# Nanobody mutations against a Burkholderia DUF7660 family protein

Target, a DUF7660 family protein from Burkholderia: MELSELVSRIESKEELADFVGQLLKDLEENRAEWENQTLERFLLAMESWIRSMDSFYKNTNQEVPVTPNWRTLGDILYAAKIYE

Starting nanobody, numbered sequentially along the chain: EVQLVESGGGVVQPGGSLRLSCAASGFGFLILRSYWYRQAAGIERELIASISSRGKIEYVDSVKGRFTISRDNSENTMYLQMNSLRAEDTGLYYCTAKVLYTNDLGGMGPKYYWGQGTLVTVSS

Modelled complex:
């Protein structure tokens, strides 16, 4: 299952932990495909995403998360891989 | 769905300038990165410039110093200012966007969209 599909299915801490494991596996196997390949770039992208993420939810007809849930955390981690 | 519409192409003399625009419209997306490609007759498309949502800009060497890519986030519009144009810049210019969008299940998947192109002719 693609990471983009996995992230959308997160509803529990166990599913989030599994997603993080899959994200690590993806980094190990497909590093060249990561926009943010280093810890520094990953954290910078994460910060930038968190500051601007409301527009993603609005633009995709989703509720903006006022209170983060397990899916919100997964979204942040996935975005940190690809946000550029 | 996303639509990209290029504009601003035309005929210009060598040394002249043109400003291309790429307007993104639709719903259900967030632009991650926008690109300009060009295609001269008989040649494969060439990436010439790109700009990310965070402002990271890249150019191919042949346009550095002559072309400037920029964007207006409030309008979902990207621009390419082309100065000091040469005959070799003649071609069809395409914009492309890498976007995040959601499907019916809420998944976030990057997808690429292409415009139809705008023609730039540099001739004396």
């Amino acid at each position: 299952m693609e990471l983009s599909e996995l992230v959308s299915r997160i509803e529990s801490k166990e599913e989030l932990a599994d997603f993080v494991g899959q994200l690590l596996k993806d980094l190990e196997e497909n590093r060249a495909e990561w926009e943010n390949q280093t810890l520094e770039r990953f954290l910078l992208a994460m910060e930038s995403w968190i500051r601007s993420m409301d527009s993603f939810y609005k633009n995709t007809n989703q509720e903006v998360p006022v209170t983060p849930n397990w899916r919100t955390l997964g979204d942040i981690l996935y975005a940190a891989k690809i946000y550029e | 769905e996303v639509q990209l519409v290029e504009s601003g192409g035309g005929v210009v003399q060598p040394g002249g300038s043109l400003r291309l625009s790429c307007a993104a419209s639709g719903f259900g997306f967030l632009i991650l990165r926008s690109y300009w490609y060009r295609q001269a007759a008989g040649i494969e498309r060439e990436l010439i410039a790109s700009i990310s949502s965070r402002g990271k800009i890249e150019y191919v060497d042949s346009v550095k110093g002559r072309f400037t890519i920029s964007r207006d986030n409030s309008e979902n519009t990207m621009y390419l200012q082309m100065n000091s144009l040469r005959a070799e810049d003649t071609g069809l210019y395409y914009c492309t966007a890498k976007v995040l969008y959601t499907n019916d299940l809420g998944g976030m998947g990057p997808k690429y969209y292409w415009g139809q192109g705008t023609l730039v002719t540099v001739s004396s």

All structures and binding effects here are computed predictions, with no experimental measurement behind them.

## Step 1: F to Y at position 29, P to V at position 110

Binder F29 only grazes target N59 and T60, and binder P110 brushes target Y78. How does replacing both compare with the start?

Result: The variant ranks higher and becomes the parent sequence. Y29 makes a backbone hydrogen bond to target N59, while V110 lightly touches target I82. The bond may contribute, but neither mutation is tested alone.

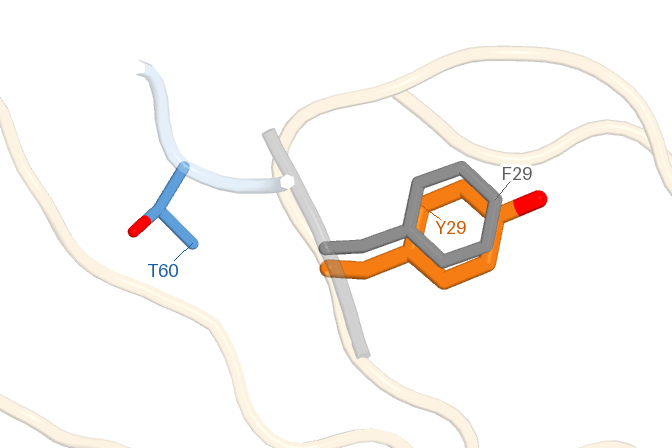
F to Y at position 29 near target T60, with the old side chain gray, the new one orange and the target blue. These views use one predicted model apiece and draw its polar contacts as dashes; the text counts only contacts that most of the models share.

## Step 2: F to S at position 27, L to Y at position 105

Binder F27 and L105 have only marginal contact with target N59 and S8, respectively. What do more polar replacements do?

Result: They are expected to enhance affinity, and both are kept. S27 has no lasting contact, while Y105 rests against target E5 and makes a backbone hydrogen bond to target S8. Polar groups may better suit these peripheral positions.

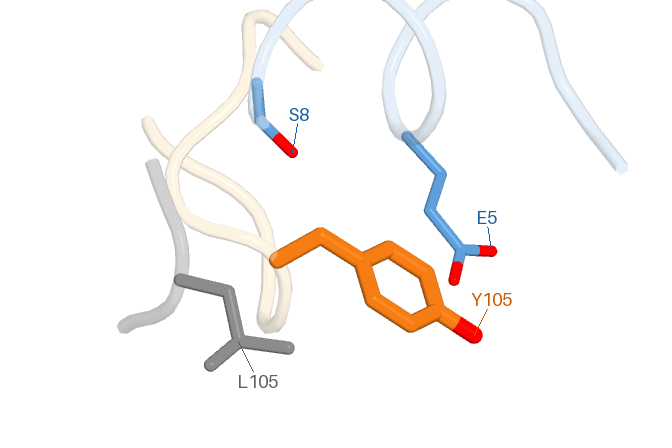
L to Y at position 105, with target E5 and S8.

## Step 3: G to L at position 109

Binder G109 has no consistent partner on the target. Does adding a side chain matter?

Result: This is a predicted gain, and L109 joins the parent sequence. It lies against target S4, which also gains a backbone hydrogen bond with binder M108, although binder T102 loses hydrogen bonds. Leucine probably steadies the CDR3 loop.

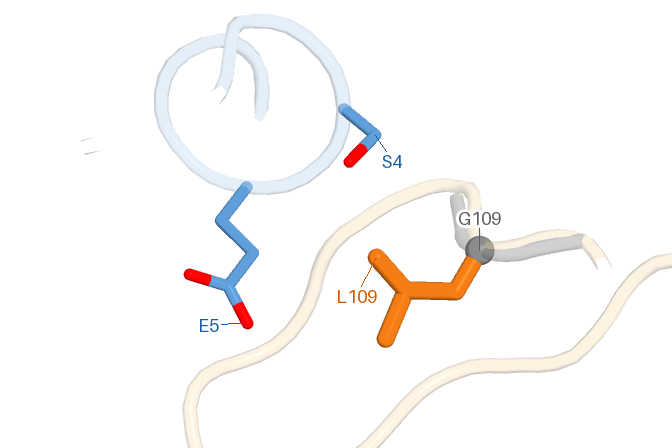
G to L at position 109, with target S4 and E5.

## Step 4: Y to F at position 29, M to P at position 108

Binder Y29 bonds through its backbone to target N59. Binder M108 does likewise with target S4 and nestles among target W49, F56, D75, Y78 and A79. How does this pair fare?

Result: It ranks far lower, so the parent sequence stays. F29 keeps its bond, but P108 contacts only target V7 and Y78. Proline's short reach and missing backbone NH are plausible causes.

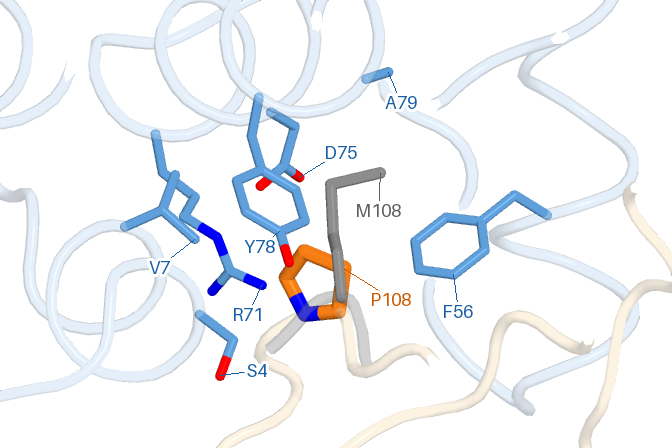
M to P at position 108, with target V7, F56 and Y78.

## Step 5: G to Y at position 107, M to Y at position 108

Binder G107 skims the target around E5 and S8, while binder M108 occupies a largely aromatic pocket. What happens with two tyrosines?

Result: Affinity is expected to fall sharply, and neither is kept. Y107 hydrogen-bonds to target E5 and R9, and Y108 to target R71 and D75. However, position 108 loses target W49 and A79, suggesting that the rings unseat the loop.

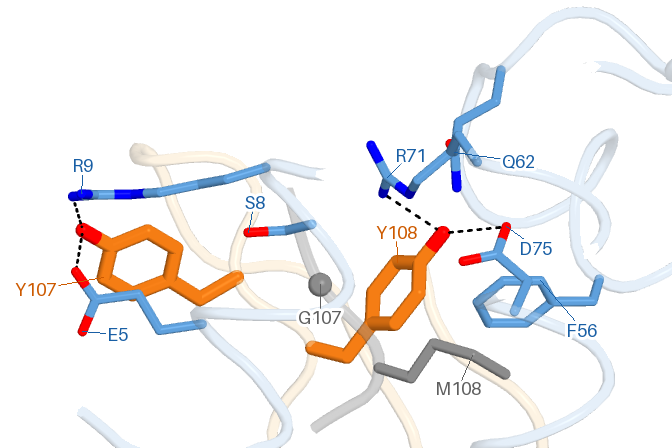
G to Y at position 107 and M to Y at position 108, with target E5, R9, R71 and D75.

## Step 6: L to V at position 30, R to G at position 33

Binder L30 leans on target W49 and F56, and binder R33 forms a salt bridge with target E84. What does shortening both do?

Result: It is expected to hurt and is dropped. V30 contacts target S55, F56 and N59 but misses W49, and G33 cannot form the salt bridge. Either loss could matter.

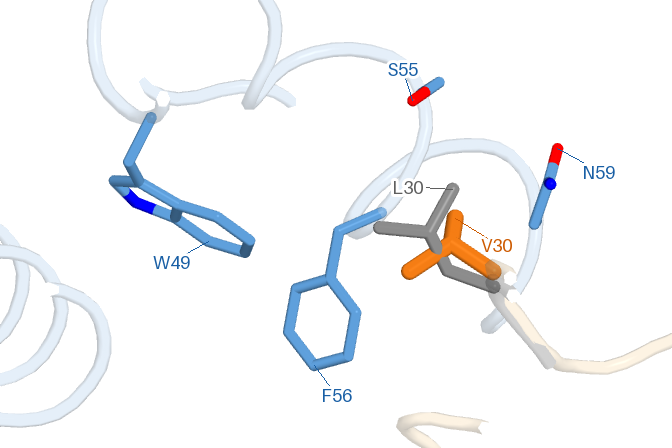
L to V at position 30, with target W49, S55, F56 and N59.

## Step 7: S to I at position 53, R to G at position 54

Binder S53 and R54 both hydrogen-bond to the backbone of target E84. R54 also lies along target A45, S48 and Y83. Where does this variant rank?

Result: Far below the parent sequence, which stands. I53 meets target Y83, but G54 holds no stable contact. Losing both backbone bonds and arginine's broad surface probably explains the drop.

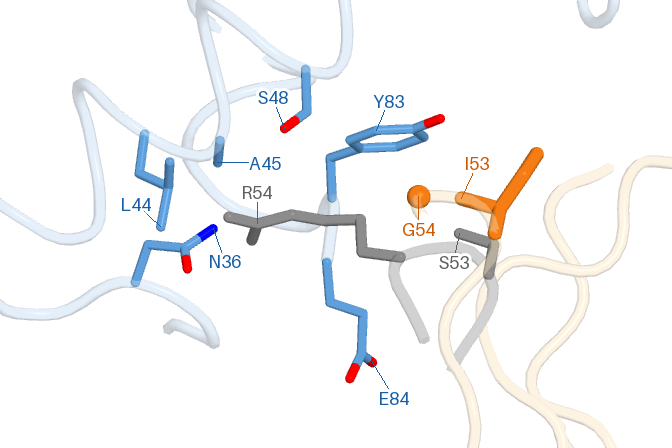
S to I at position 53 and R to G at position 54, with target S48, Y83 and E84.

## Step 8: R to K at position 54, L to I at position 100

Binder R54 hydrogen-bonds to target S48 and E84, and binder L100 sits against target W49 and F56. What follows from these chemically similar replacements?

Result: A large predicted loss rules them out. I100 keeps its partners and adds target I82, whereas K54 retains only packing with target Y83 and E84. Positive charge alone may not replace arginine's hydrogen bonding, though I100 could share the blame.

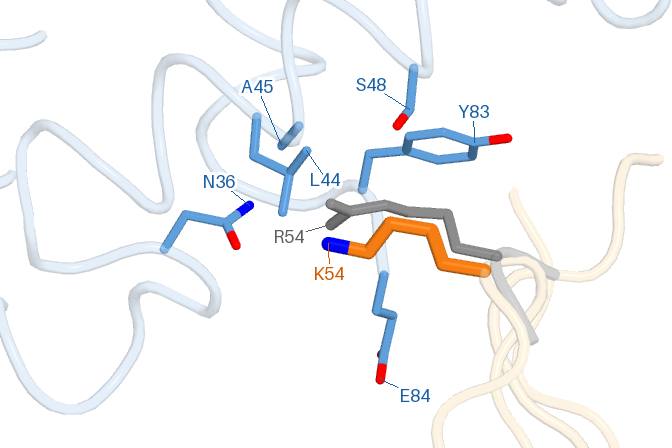
R to K at position 54, with target S48, Y83 and E84.

## Step 9: R to V at position 33, Y to D at position 101

Binder R33 pairs with target E84, while binder Y101 grazes target F56 and T60. Does the shift in charge help or hurt?

Result: It is expected to hurt greatly and is discarded. V33 touches target E84 without a salt bridge, and D101 brushes target F56. A more negative binder may suit this acidic site poorly.

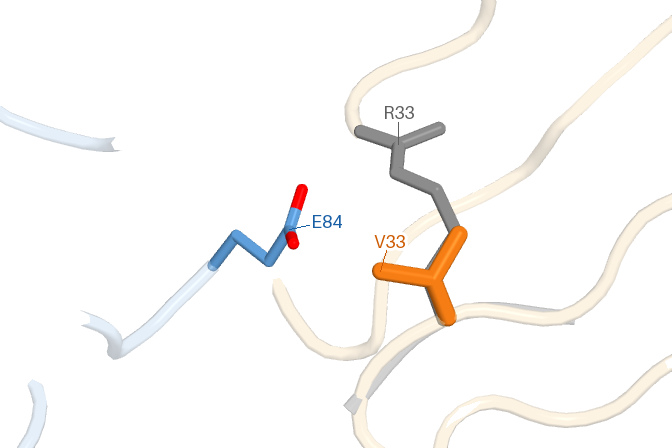
R to V at position 33, with target E84.

## Step 10: S to E at position 52, G to W at position 107

Binder S52 hydrogen-bonds to the backbone of target E84, and binder G107 makes only glancing contacts. How do larger residues fare?

Result: They rank far lower and are set aside. E52 brings negative charge near target E35 and E84. W107 meets target S4 and E5, but binder Y105 and M108 lose their backbone bonds. Repulsion and crowding may both contribute.

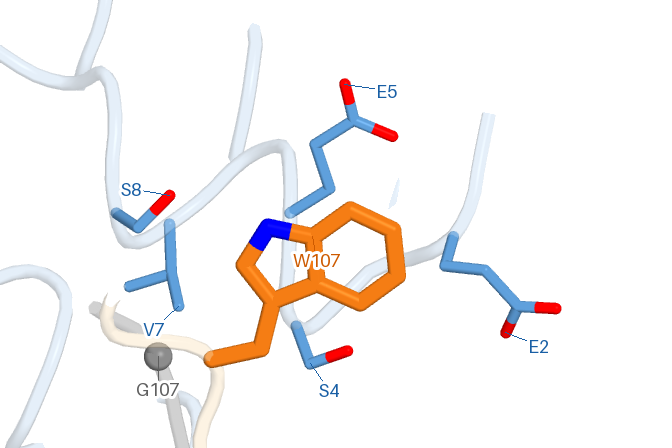
G to W at position 107, with target S4 and E5.

## Step 11: S to I at position 53, M to L at position 108

Binder S53 bonds to target E84, and binder M108 reaches target A79 in the pocket. What do branched side chains change?

Result: They are expected to reduce affinity greatly, leaving the parent sequence unchanged. I53 trades its bond for contact with target Y83. L108 keeps most pocket contacts but loses target A79 and S4. This step cannot separate the two effects.

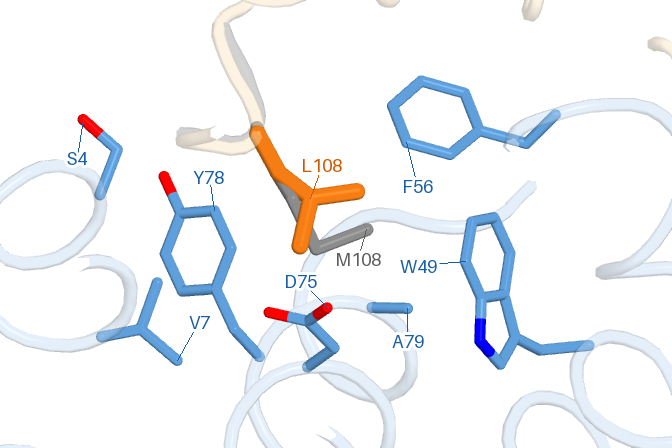
M to L at position 108, with target W49, F56 and A79.

## Step 12: G to T at position 28, L to H at position 100

Binder G28 shares a backbone hydrogen bond with target N59, and binder L100 touches target W49 and F56. How does this pair rank?

Result: It ranks far lower and is dropped. No reliable bound structure emerges, so contacts cannot explain the loss.

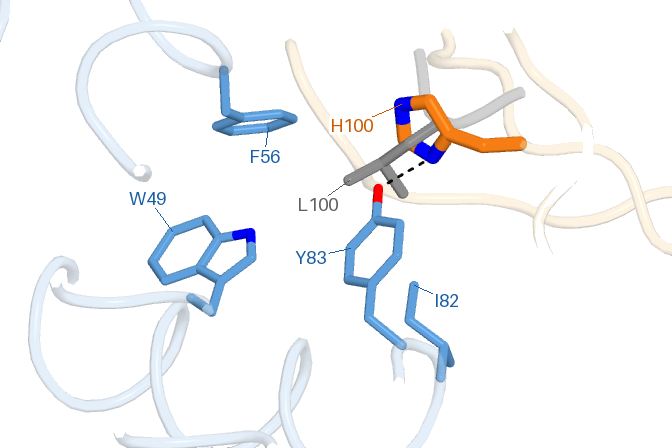
L to H at position 100, with target W49, F56, I82 and Y83.

## Step 13: M to L at position 108

Binder M108 fills the pocket and bonds to target S4. What does leucine do by itself?

Result: The predicted loss is large, so methionine stays. L108 again misses target A79 and S4, and binder L30 leaves target W49. Hydrophobicity seems insufficient here: the pocket probably favors methionine's flexible, unbranched shape.

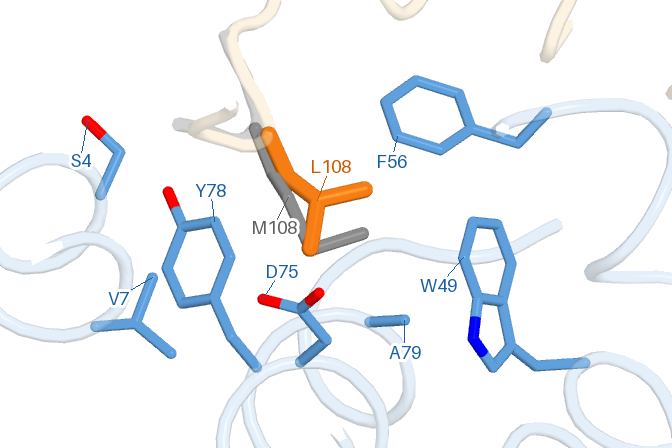
M to L at position 108, with target S4, W49 and A79.

## Step 14: K to R at position 56, T to V at position 102

Binder K56 sits near the like charge of target R41, and binder T102 rests on target T60. Is a gain or a loss predicted?

Result: A loss is predicted, and neither mutation is kept. R56 gains a salt bridge with target E35 but remains near target R41, while V102 adds target F56 and Q62. Binder M108 loses its backbone bond, which may outweigh these additions.

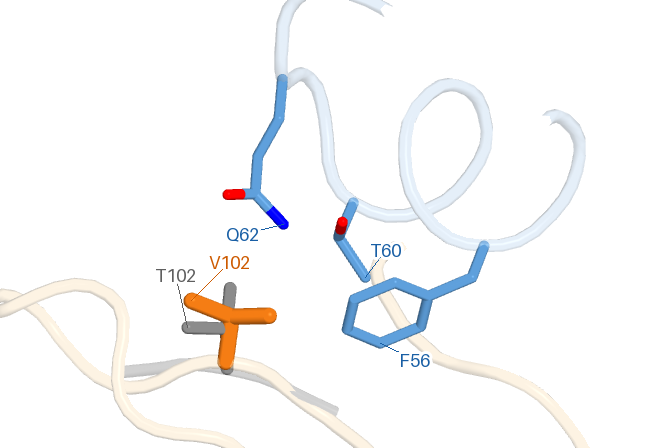
T to V at position 102, with target F56, T60 and Q62.

## Step 15: Y to K at position 35, T to L at position 102

Binder Y35 just reaches target E84, and binder T102 contacts target T60. What does replacing them do?

Result: The variant ranks lower and is discarded. K35 finds no stable partner, and L102 touches target T60 and Q62. Contacts lost at binder L30, M108 and L109 suggest a disturbed fit.

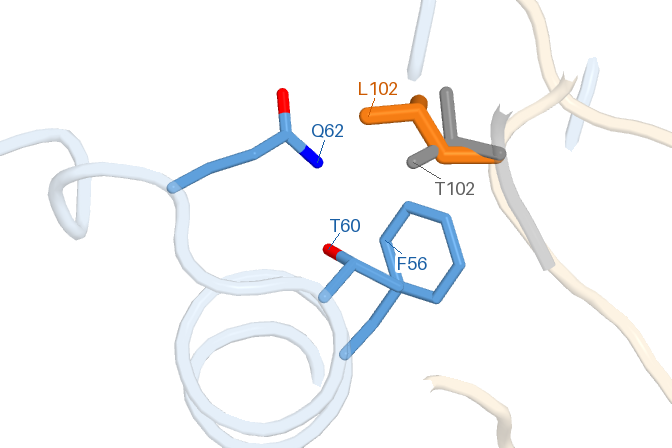
T to L at position 102, with target F56, T60 and Q62.

## Step 16: L to N at position 30, M to S at position 108

Binder L30 and M108 both press against target W49 and F56. How do polar residues compare?

Result: They are expected to reduce affinity sharply and are not kept. The modelled complex is too uncertain to assign contacts, though small polar groups would plausibly cover these aromatic rings poorly.

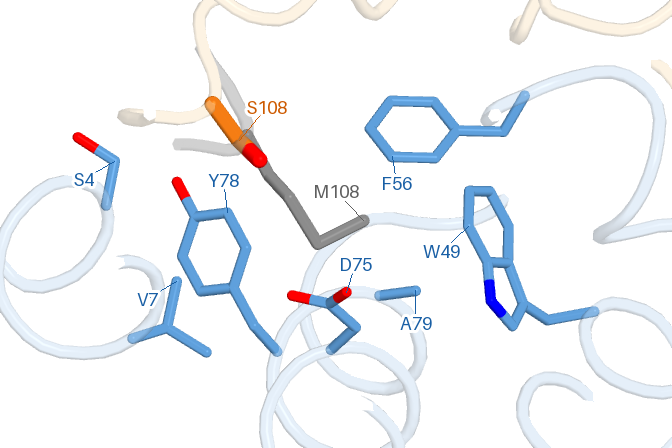
M to S at position 108, with target W49, F56 and Y78.

## Step 17: S to I at position 53

Binder S53 bonds backbone to backbone with target E84. What does isoleucine do alone?

Result: It is expected to hurt, so serine remains. I53 contacts target Y83 but loses the bond, and binder L30 loses target W49. A branched side chain may shift the CDR2 backbone.

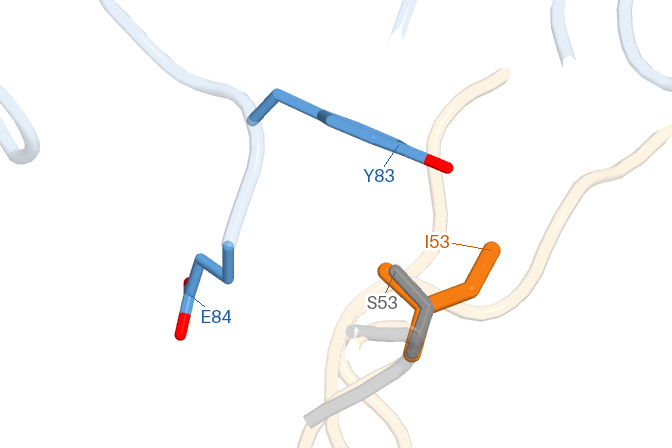
S to I at position 53, with target Y83 and E84.

## Step 18: S to V at position 53, T to V at position 102

Binder S53 and T102 contact target E84 and T60, respectively. Where do two valines rank?

Result: Far lower, and the parent sequence stands. V53 exchanges its backbone bond for contact with target Y83, and V102 adds target F56. Binder M108 loses target S4 and W49, so the disruption may extend into the pocket.

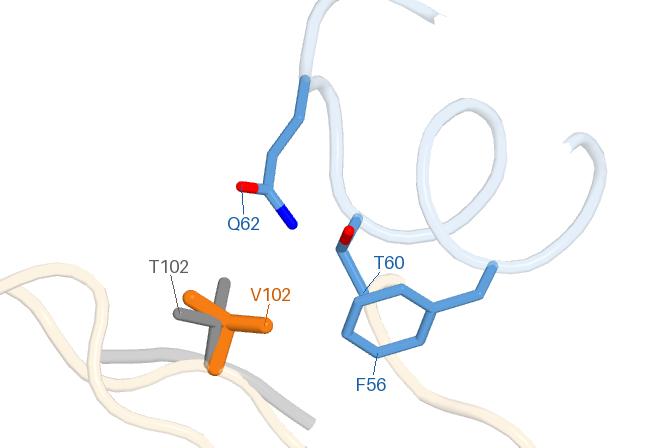
T to V at position 102, with target F56, T60 and Q62.

## Step 19: R to H at position 33, R to L at position 54

Both binder arginines engage target E84, and R54 also touches target A45, S48 and Y83. What happens without them?

Result: The pair brings a large predicted loss and is dropped. H33 offers target E84 a hydrogen bond instead of a salt bridge. L54 keeps its backbone bond but loses target A45 and the hydrogen bond to target S48. Reduced positive charge probably contributes.

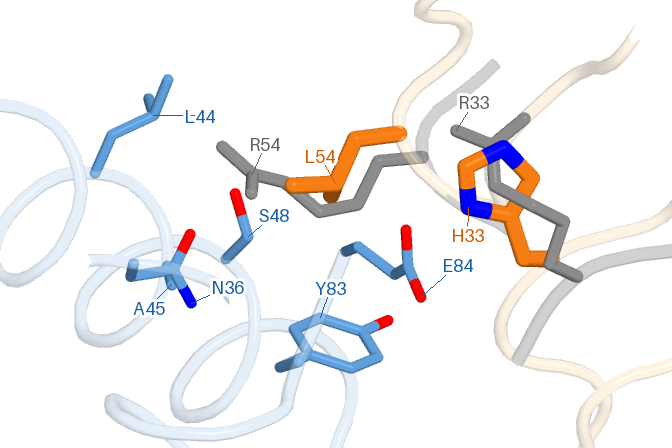
R to H at position 33 and R to L at position 54, with target A45, S48 and E84.

## What this target wants from a binder

The best design comes from step 3: EVQLVESGGGVVQPGGSLRLSCAASGSGYLILRSYWYRQAAGIERELIASISSRGKIEYVDSVKGRFTISRDNSENTMYLQMNSLRAEDTGLYYCTAKVLYTNDYGGMLVKYYWGQGTLVTVSS

It carries S27, Y29, Y105, L109 and V110, ranks far higher than the start, and has a confidently predicted interface.

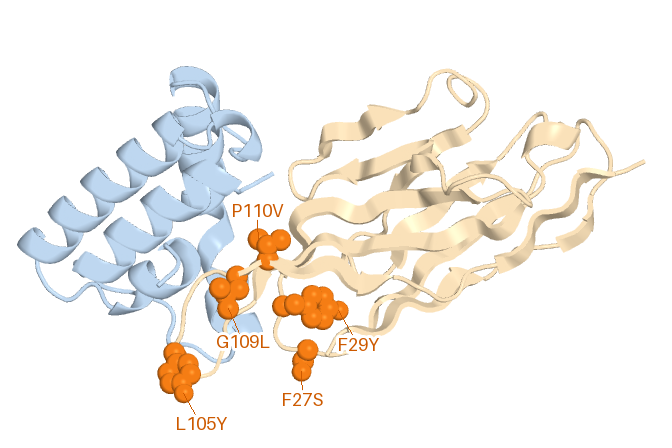
The final complex, with the target pale blue, the binder pale orange and side chains that differ from the start as orange spheres.

The predictions favor hydrophobic cover for target W49 and F56, supplied by binder L30, L100 and M108. Methionine at position 108 has the clearest support, since even leucine ranks far lower. Beside it, L109 is expected to help by resting on target S4.

Around target E84, they favor positive charge, supplied by binder R33 and K98, small serines at positions 52 and 53, and an arginine at 54 that also reaches target S48. Backbone hydrogen bonds to target S4, S8 and N59 complete the modelled interface.

They disfavor branched residues at binder position 53. With less certainty, because the mutations come in pairs, they also disfavor bulky rings at 107, negative charge at 52 and polar residues at 30, 100 or 108. Extra contacts are not expected to help when they come at the cost of the pocket fit or the bonds to target E84.